# Editing a minibinder against a DUF1805 domain-containing protein

A tyrosine on a loop stands out in this binding site, offering both an aromatic ring and a hydrogen-bonding group beside a stretch of mostly aliphatic side chains. It belongs to the target, a DUF1805 domain-containing protein from Bacteroidota, and the binder is a helical miniprotein of 67 residues.

Target sequence: MNFEGKEFTAYSIPTTNTNVLLIEAEKGMLGCGYLNIEIANKVNDVCAIVTGVKTPDDMLSAKVVAVSNEAAKMGIKEGMTGKEALLLMS

Starting binder: SKEKYDPEEFRKMLNEIAKKKGVKVTKAMFLVLYQIFLHETADDGGEVTREEAKRIISNLLDKMLGQ

All structures and outcomes here come from computation, and none from experiment.

At the start, the binder's helix 2 lays A28, L31, V32, Q35, I36 and H39 against the target, with H39 meeting that tyrosine, Y34. Binder T26 contributes from a loop, and K63 and M64 from helix 3. Each step edits the parent, meaning the best design so far, and is compared with it. Edited positions always belong to the binder.

## Step 1: N to E at position 15, K to R at 24, H to P at 39

This variant shows reduced predicted binding, and the parent stays. No reliable model of the complex emerges, so the new contacts are unknown. In the parent, N15 and K24 make no steady contact with the target, while H39 rests against target Y34 and hydrogen bonds to it. Proline is the natural suspect because it disrupts helices, but this step cannot separate the edits.

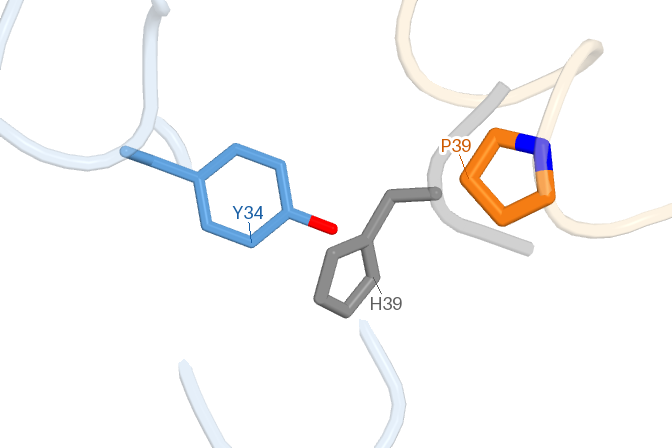
H to P at position 39 beside target Y34, with the old side chain in gray, the new one in orange and target residues in blue. Throughout, dashed lines are the polar contacts of just the one model drawn; a bond that most other predictions lack is treated as absent in the text.

## Step 2: L to F at position 31, L to I at 33, H to Y at 39

Once these edits are introduced, the modelled interaction persists at about the same strength, and none is kept. F31 retains leucine's contacts with target M29, I39 and A40 and adds L35 and C47. Y39 still lies against target Y34 but loses the hydrogen bond, and I33 gives up a faint contact with target I13. Binder T26 also lets go of target E24, and binder A28 of target M29. Gains and losses may be cancelling.

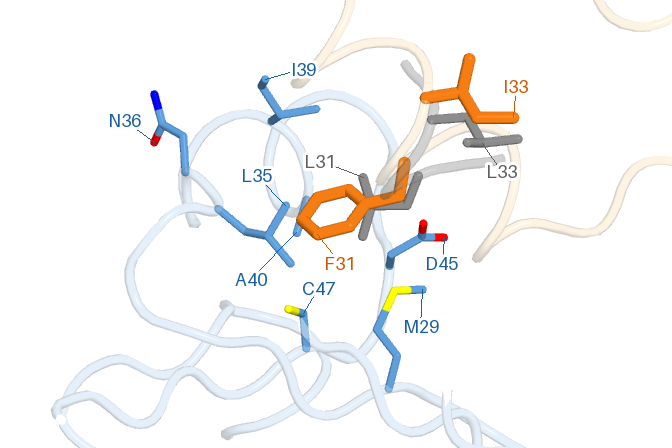
L to F at position 31 and L to I at 33, with target residues including M29, L35, I39, A40 and C47.

## Step 3: K to R at position 27

Under this edit, predicted binding is essentially unaffected, so the parent stands. K27, on helix 2, only grazes target D45, whereas arginine settles against it and forms a salt bridge. The charges suit each other, but the cost of pulling them out of water may offset the attraction.

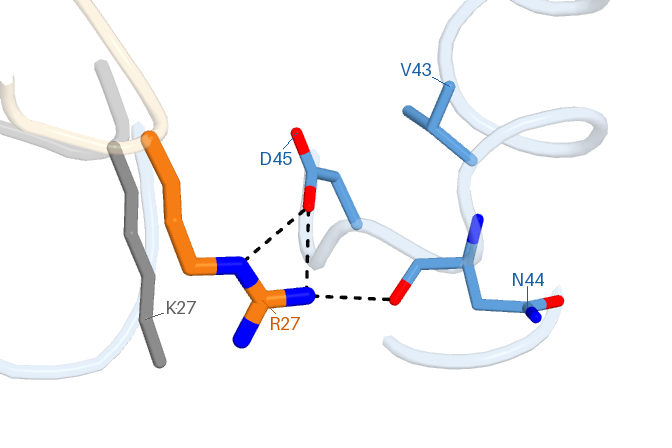
K to R at position 27, with target V43, N44 and D45.

## Step 4: H to P at position 39

The proline mutant is expected to bind less avidly than the parent and is dropped. H39 supplies a hydrogen bond and ring contact to target Y34, and with proline there the binder cannot be placed with confidence. This edit alone could therefore explain step 1. Since tyrosine is tolerated in step 2 without the hydrogen bond, the likelier causes are a distorted helix 2 or the missing ring.

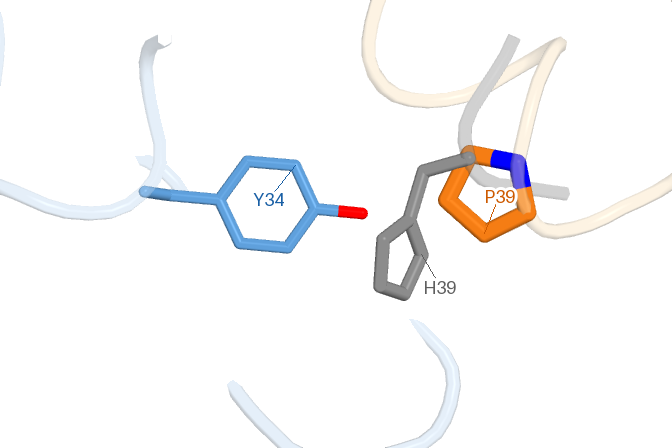
H to P at position 39, with target Y34.

## Step 5: Q to N at position 67

The asparagine variant shows practically unchanged predicted binding and is not carried forward. This is the binder's last residue, and neither amide makes steady contact with the target, so shortening it has little to disturb.

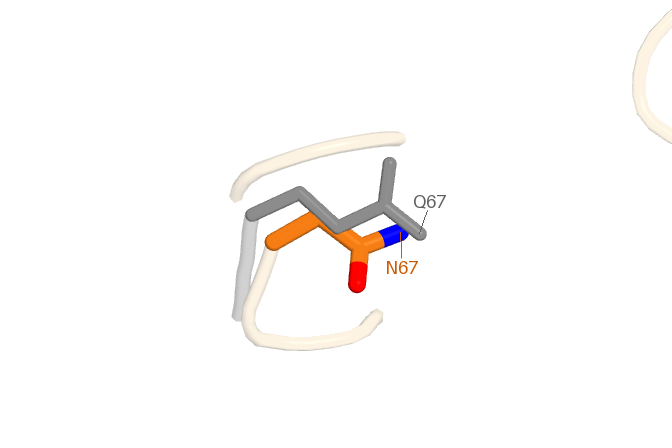
Q to N at position 67, with no target residue near enough to be drawn.

## Step 6: L to N at position 31

With asparagine introduced, the computed interaction holds about steady, and leucine stays. N31 keeps the contact with target M29, loses those with I39 and A40, and hydrogen bonds to target D45. The new polar bond plausibly makes up for the lost hydrophobic contact.

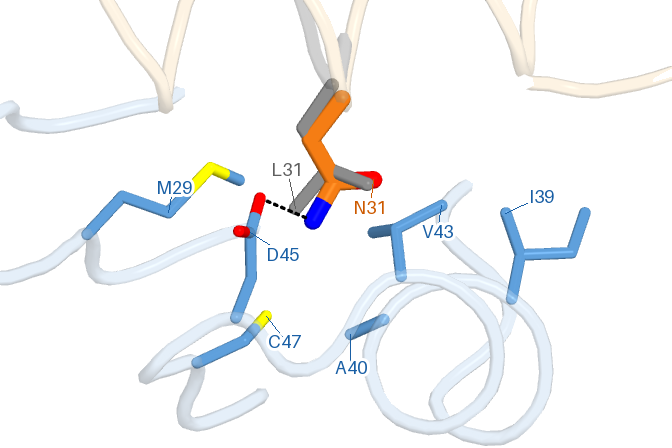
L to N at position 31, with target residues including M29, I39, A40 and D45.

## Step 7: K to L at position 63

Under this helix 3 edit, predicted binding is much the same, and the parent is retained. Both side chains lean on target P14. Lysine's hydrocarbon stem probably already gives the proline ring what leucine can offer.

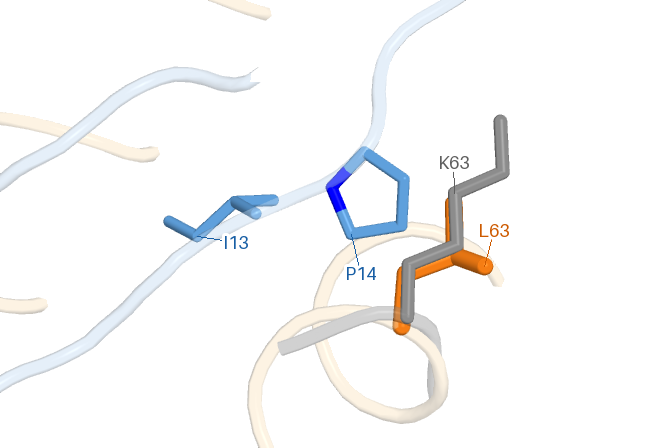
K to L at position 63, with target I13 and P14.

## Step 8: K to Y at position 27, L to Q at 38, H to I at 39

This mutant is predicted to bind less avidly than the parent and is set aside. Its placement on the target is uncertain, leaving only the old contacts to reason from. K27 and L38 merely brush target D45 and I39, respectively, while H39 is firmly engaged with target Y34. Isoleucine has neither a ring nor a polar group, which may matter most, although the other edits could contribute.

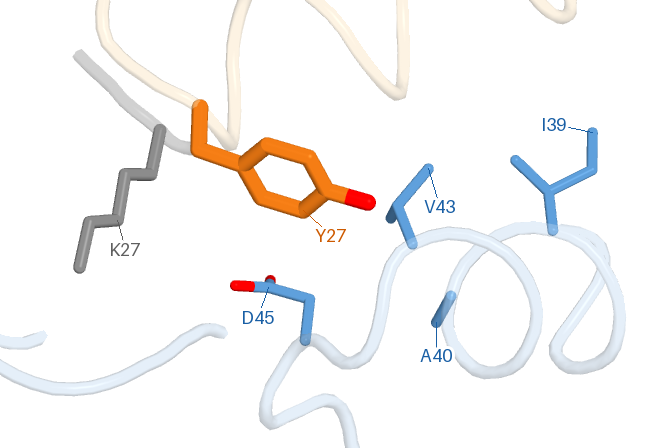
K to Y at position 27, with target I39, A40, V43 and D45.

## Step 9: L to I at position 60

The isoleucine variant shows about the same predicted binding and is not kept. From helix 3, either isomer only just reaches target I13, so moving the branch point changes little at the interface.

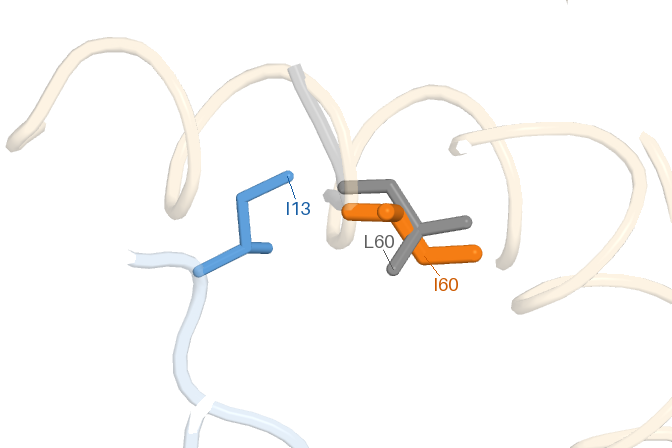
L to I at position 60, with target I13.

## Step 10: L to F at position 31

Once phenylalanine is introduced alone, the modelled interaction strengthens, and this becomes the parent. The ring keeps target M29, I39 and A40 and extends to L35 and C47, apparently filling this hydrophobic patch better than leucine. Binder V32 also picks up target I13. The gain comes despite binder T26 losing target E24 and binder A28 losing target M29.

The same edit brings no net benefit in step 2, which suggests that I33, Y39 or both cancel it there.

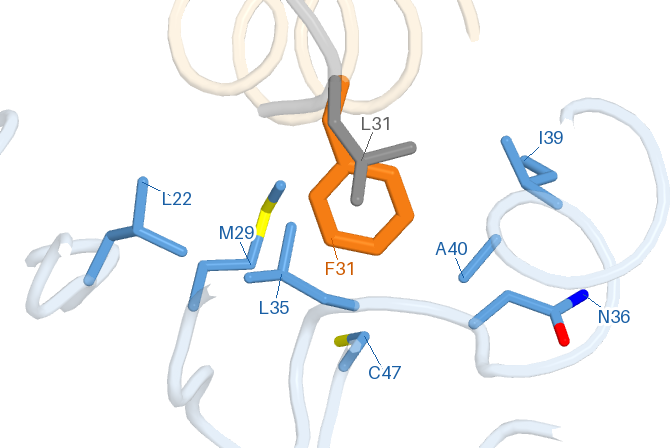
L to F at position 31, with target residues including M29, L35, I39, A40 and C47.

## Step 11: K to R at position 27, F to N at 31, I to E at 36

Under these edits, predicted binding is far worse, and all are discarded. The model offers no trustworthy bound arrangement. In this parent, K27 already forms a salt bridge with target D45, F31 covers its hydrophobic patch, and I36 nestles among target I13, T15, V20 and Y34. R27 and N31 are each tolerated in the starting design, so burying a charge at position 36 looks especially costly, on top of surrendering the ring.

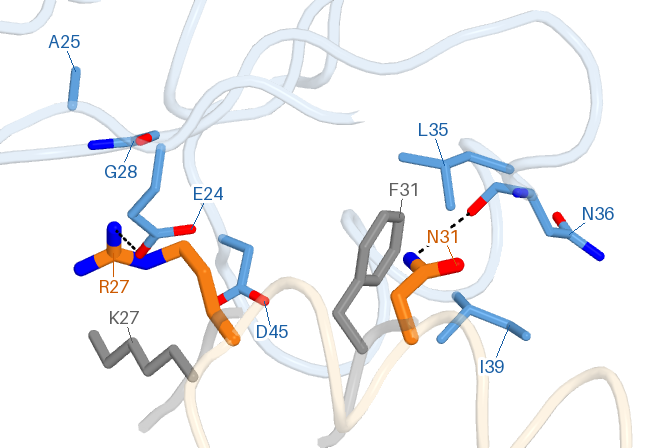
F to N at position 31 and K to R at 27, with target residues including E24, L35, I39 and D45.

## Step 12: Q to V at position 35, E to K at 40, M to Q at 64

This mutant is expected to bind far less avidly, so the parent stays. No dependable complex is predicted. Q35 normally lies along target L35, N36 and I39 and hydrogen bonds to the N36 backbone, which a valine side chain cannot do. Glutamine at 64 puts a polar group where methionine covers target Y11 and I13, and lysine at 40 reverses a charge near target T15 and T16. Any of these could contribute.

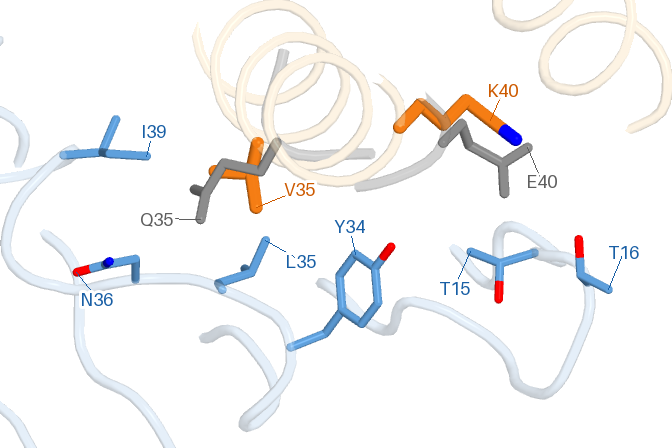
Q to V at position 35 and E to K at 40, with target T15, T16, Y34, L35, N36 and I39.

## Step 13: P to I at position 7, K to R at 27, Q to N at 67

This variant shows improved predicted binding, and all three edits pass into the new parent. R27 keeps the salt bridge to target D45 and adds hydrogen bonds to the backbone of target V43 and N44, as suits arginine's broad guanidinium group. On helix 1, I7 comes lightly against target K42 and V43, where proline has no steady contact. N67 remains off the interface. Binder T26 regains its hydrogen bond to target E24, and binder A28 its contact with target M29.

Arginine is tempting to credit, but alone it is neutral in step 3. It may need F31 or I7, or the gain may come from I7 itself.

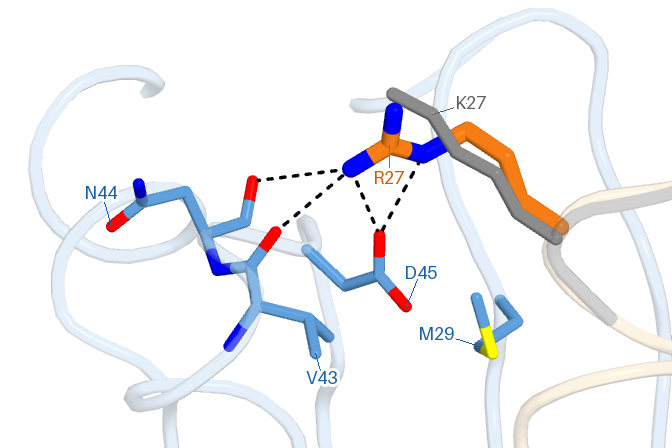
K to R at position 27, with target M29, V43, N44 and D45.

## Step 14: F to V at position 30

Once valine is introduced, the computed interaction strengthens, and the edit joins the parent. Neither residue at this helix 2 position has steady contact with the target. Elsewhere, binder I7 settles onto target V43, while binder Q35 loses its packing against target N36 and binder E40 loses a hydrogen bond to target T16. These contacts do not clearly explain the gain, though a smaller side chain might let the helices seat differently.

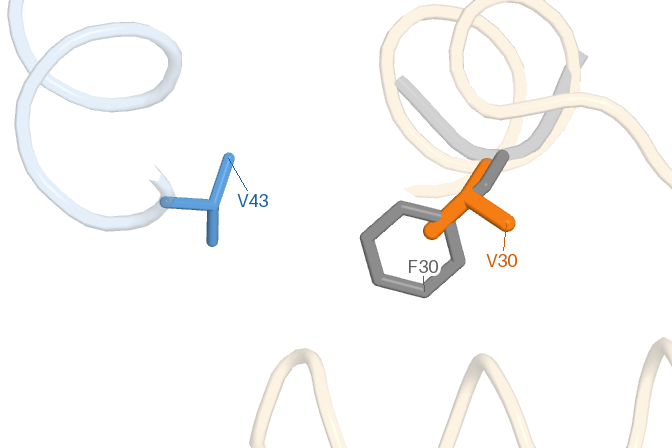
F to V at position 30, with target V43.

## Step 15: L to I at position 33, E to A at 40, K to E at 63

With these edits, predicted binding is much worse, and none is kept. I33 loses a light contact with target I13, A40 loses those with target T15 and T16, and E63 largely withdraws from target P14. Binder V32 also loses target I13, although binder M29 gains target Y11 and binder Q35 regains target N36.

Leucine is tolerated at 63, so lysine's positive charge seems dispensable, and glutamate may simply offer too little nonpolar surface. These modest changes only partly explain so large a drop.

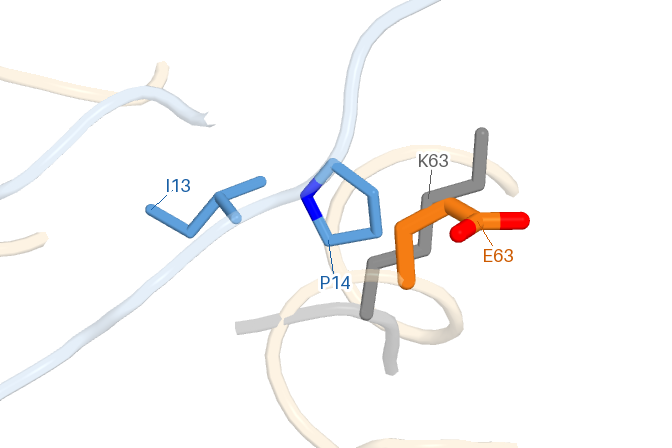
K to E at position 63, with target I13 and P14.

## Step 16: Q to E at position 35, I to P at 36, L to R at 38

This mutant is predicted to bind far less avidly than the parent and is dropped. Its bound position is unresolved. Charged glutamate cannot donate a hydrogen bond to the target N36 backbone as glutamine can. Proline removes the side chain that sits among target I13, T15, V20 and Y34 and probably kinks helix 2, while arginine brings a charge near target I39. Their separate costs are unknown.

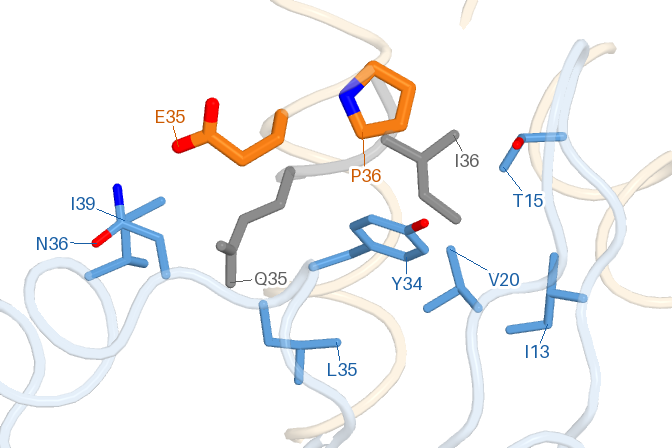
Q to E at position 35 and I to P at 36, with target I13, T15, V20, Y34, L35, N36 and I39.

## Step 17: T to L at position 26, F to R at 31, Q to N at 35

This variant shows greatly reduced predicted binding, and the parent stands. Without a credible model of the complex, the reasons are inferred from what is removed. Leucine lacks the hydroxyl that threonine offers target E24, and asparagine may be too short to reach the target N36 backbone. Arginine would put a charge into the hydrophobic patch that F31 occupies.

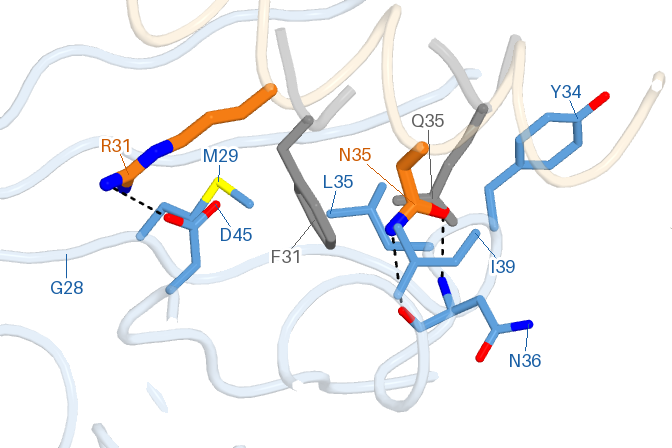
F to R at position 31 and Q to N at 35, with target residues including M29, L35, N36, I39 and D45.

## Step 18: A to L at position 28, L to I at 38, M to F at 64

Once these edits are introduced, the modelled interaction weakens sharply, and they are discarded. L28 keeps target E24 and M29 and adds Y11 and L22, while F64 meets target Y11 and I13 just as methionine does. I38 loses a marginal contact with target I39, and binder V32 loses target L35. Extra bulk around target Y11 may wedge helix 2 out of position, but no edit is isolated.

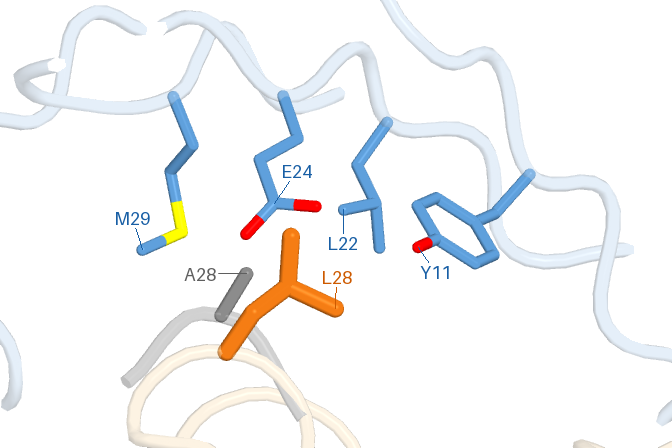
A to L at position 28, with target Y11, L22, E24 and M29.

## The final design and what this target wants

The best design is the one from step 14, which is predicted to bind far better than the start. It carries P to I at position 7, K to R at 27, F to V at 30, L to F at 31 and Q to N at 67.

Final binder: SKEKYDIEEFRKMLNEIAKKKGVKVTRAMVFVLYQIFLHETADDGGEVTREEAKRIISNLLDKMLGN

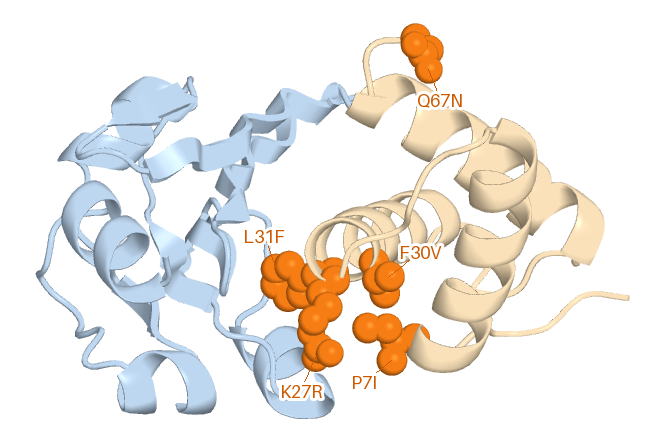
The whole final complex, with the target in pale blue, the binder in pale orange and side chains that differ from the start as orange spheres.

The predictions favor an unbroken helix 2 with a hydrophobic face. Phenylalanine at 31 is the best supported choice, covering target M29, L35, I39, A40 and C47. Binder V32 and I36 extend that face over the target's strands, and M64 covers target Y11 and I13. Position 63 accepts lysine or leucine against target P14. Away from direct contact, valine is favored over phenylalanine at 30.

Around this core, the favored design pairs binder T26 with target E24, R27 with target D45 and the V43 backbone, Q35 with the target N36 backbone, and H39 with target Y34. Binder I7 rests on target V43, and the binder's own Y34 on target I39.

The predictions argue directly against proline at 39. With less certainty, because the edits come in groups, they also disfavor proline at 36, charges at 31 or 36, glutamate at 63, replacing Q35, and extra bulk at 28 and 64 together.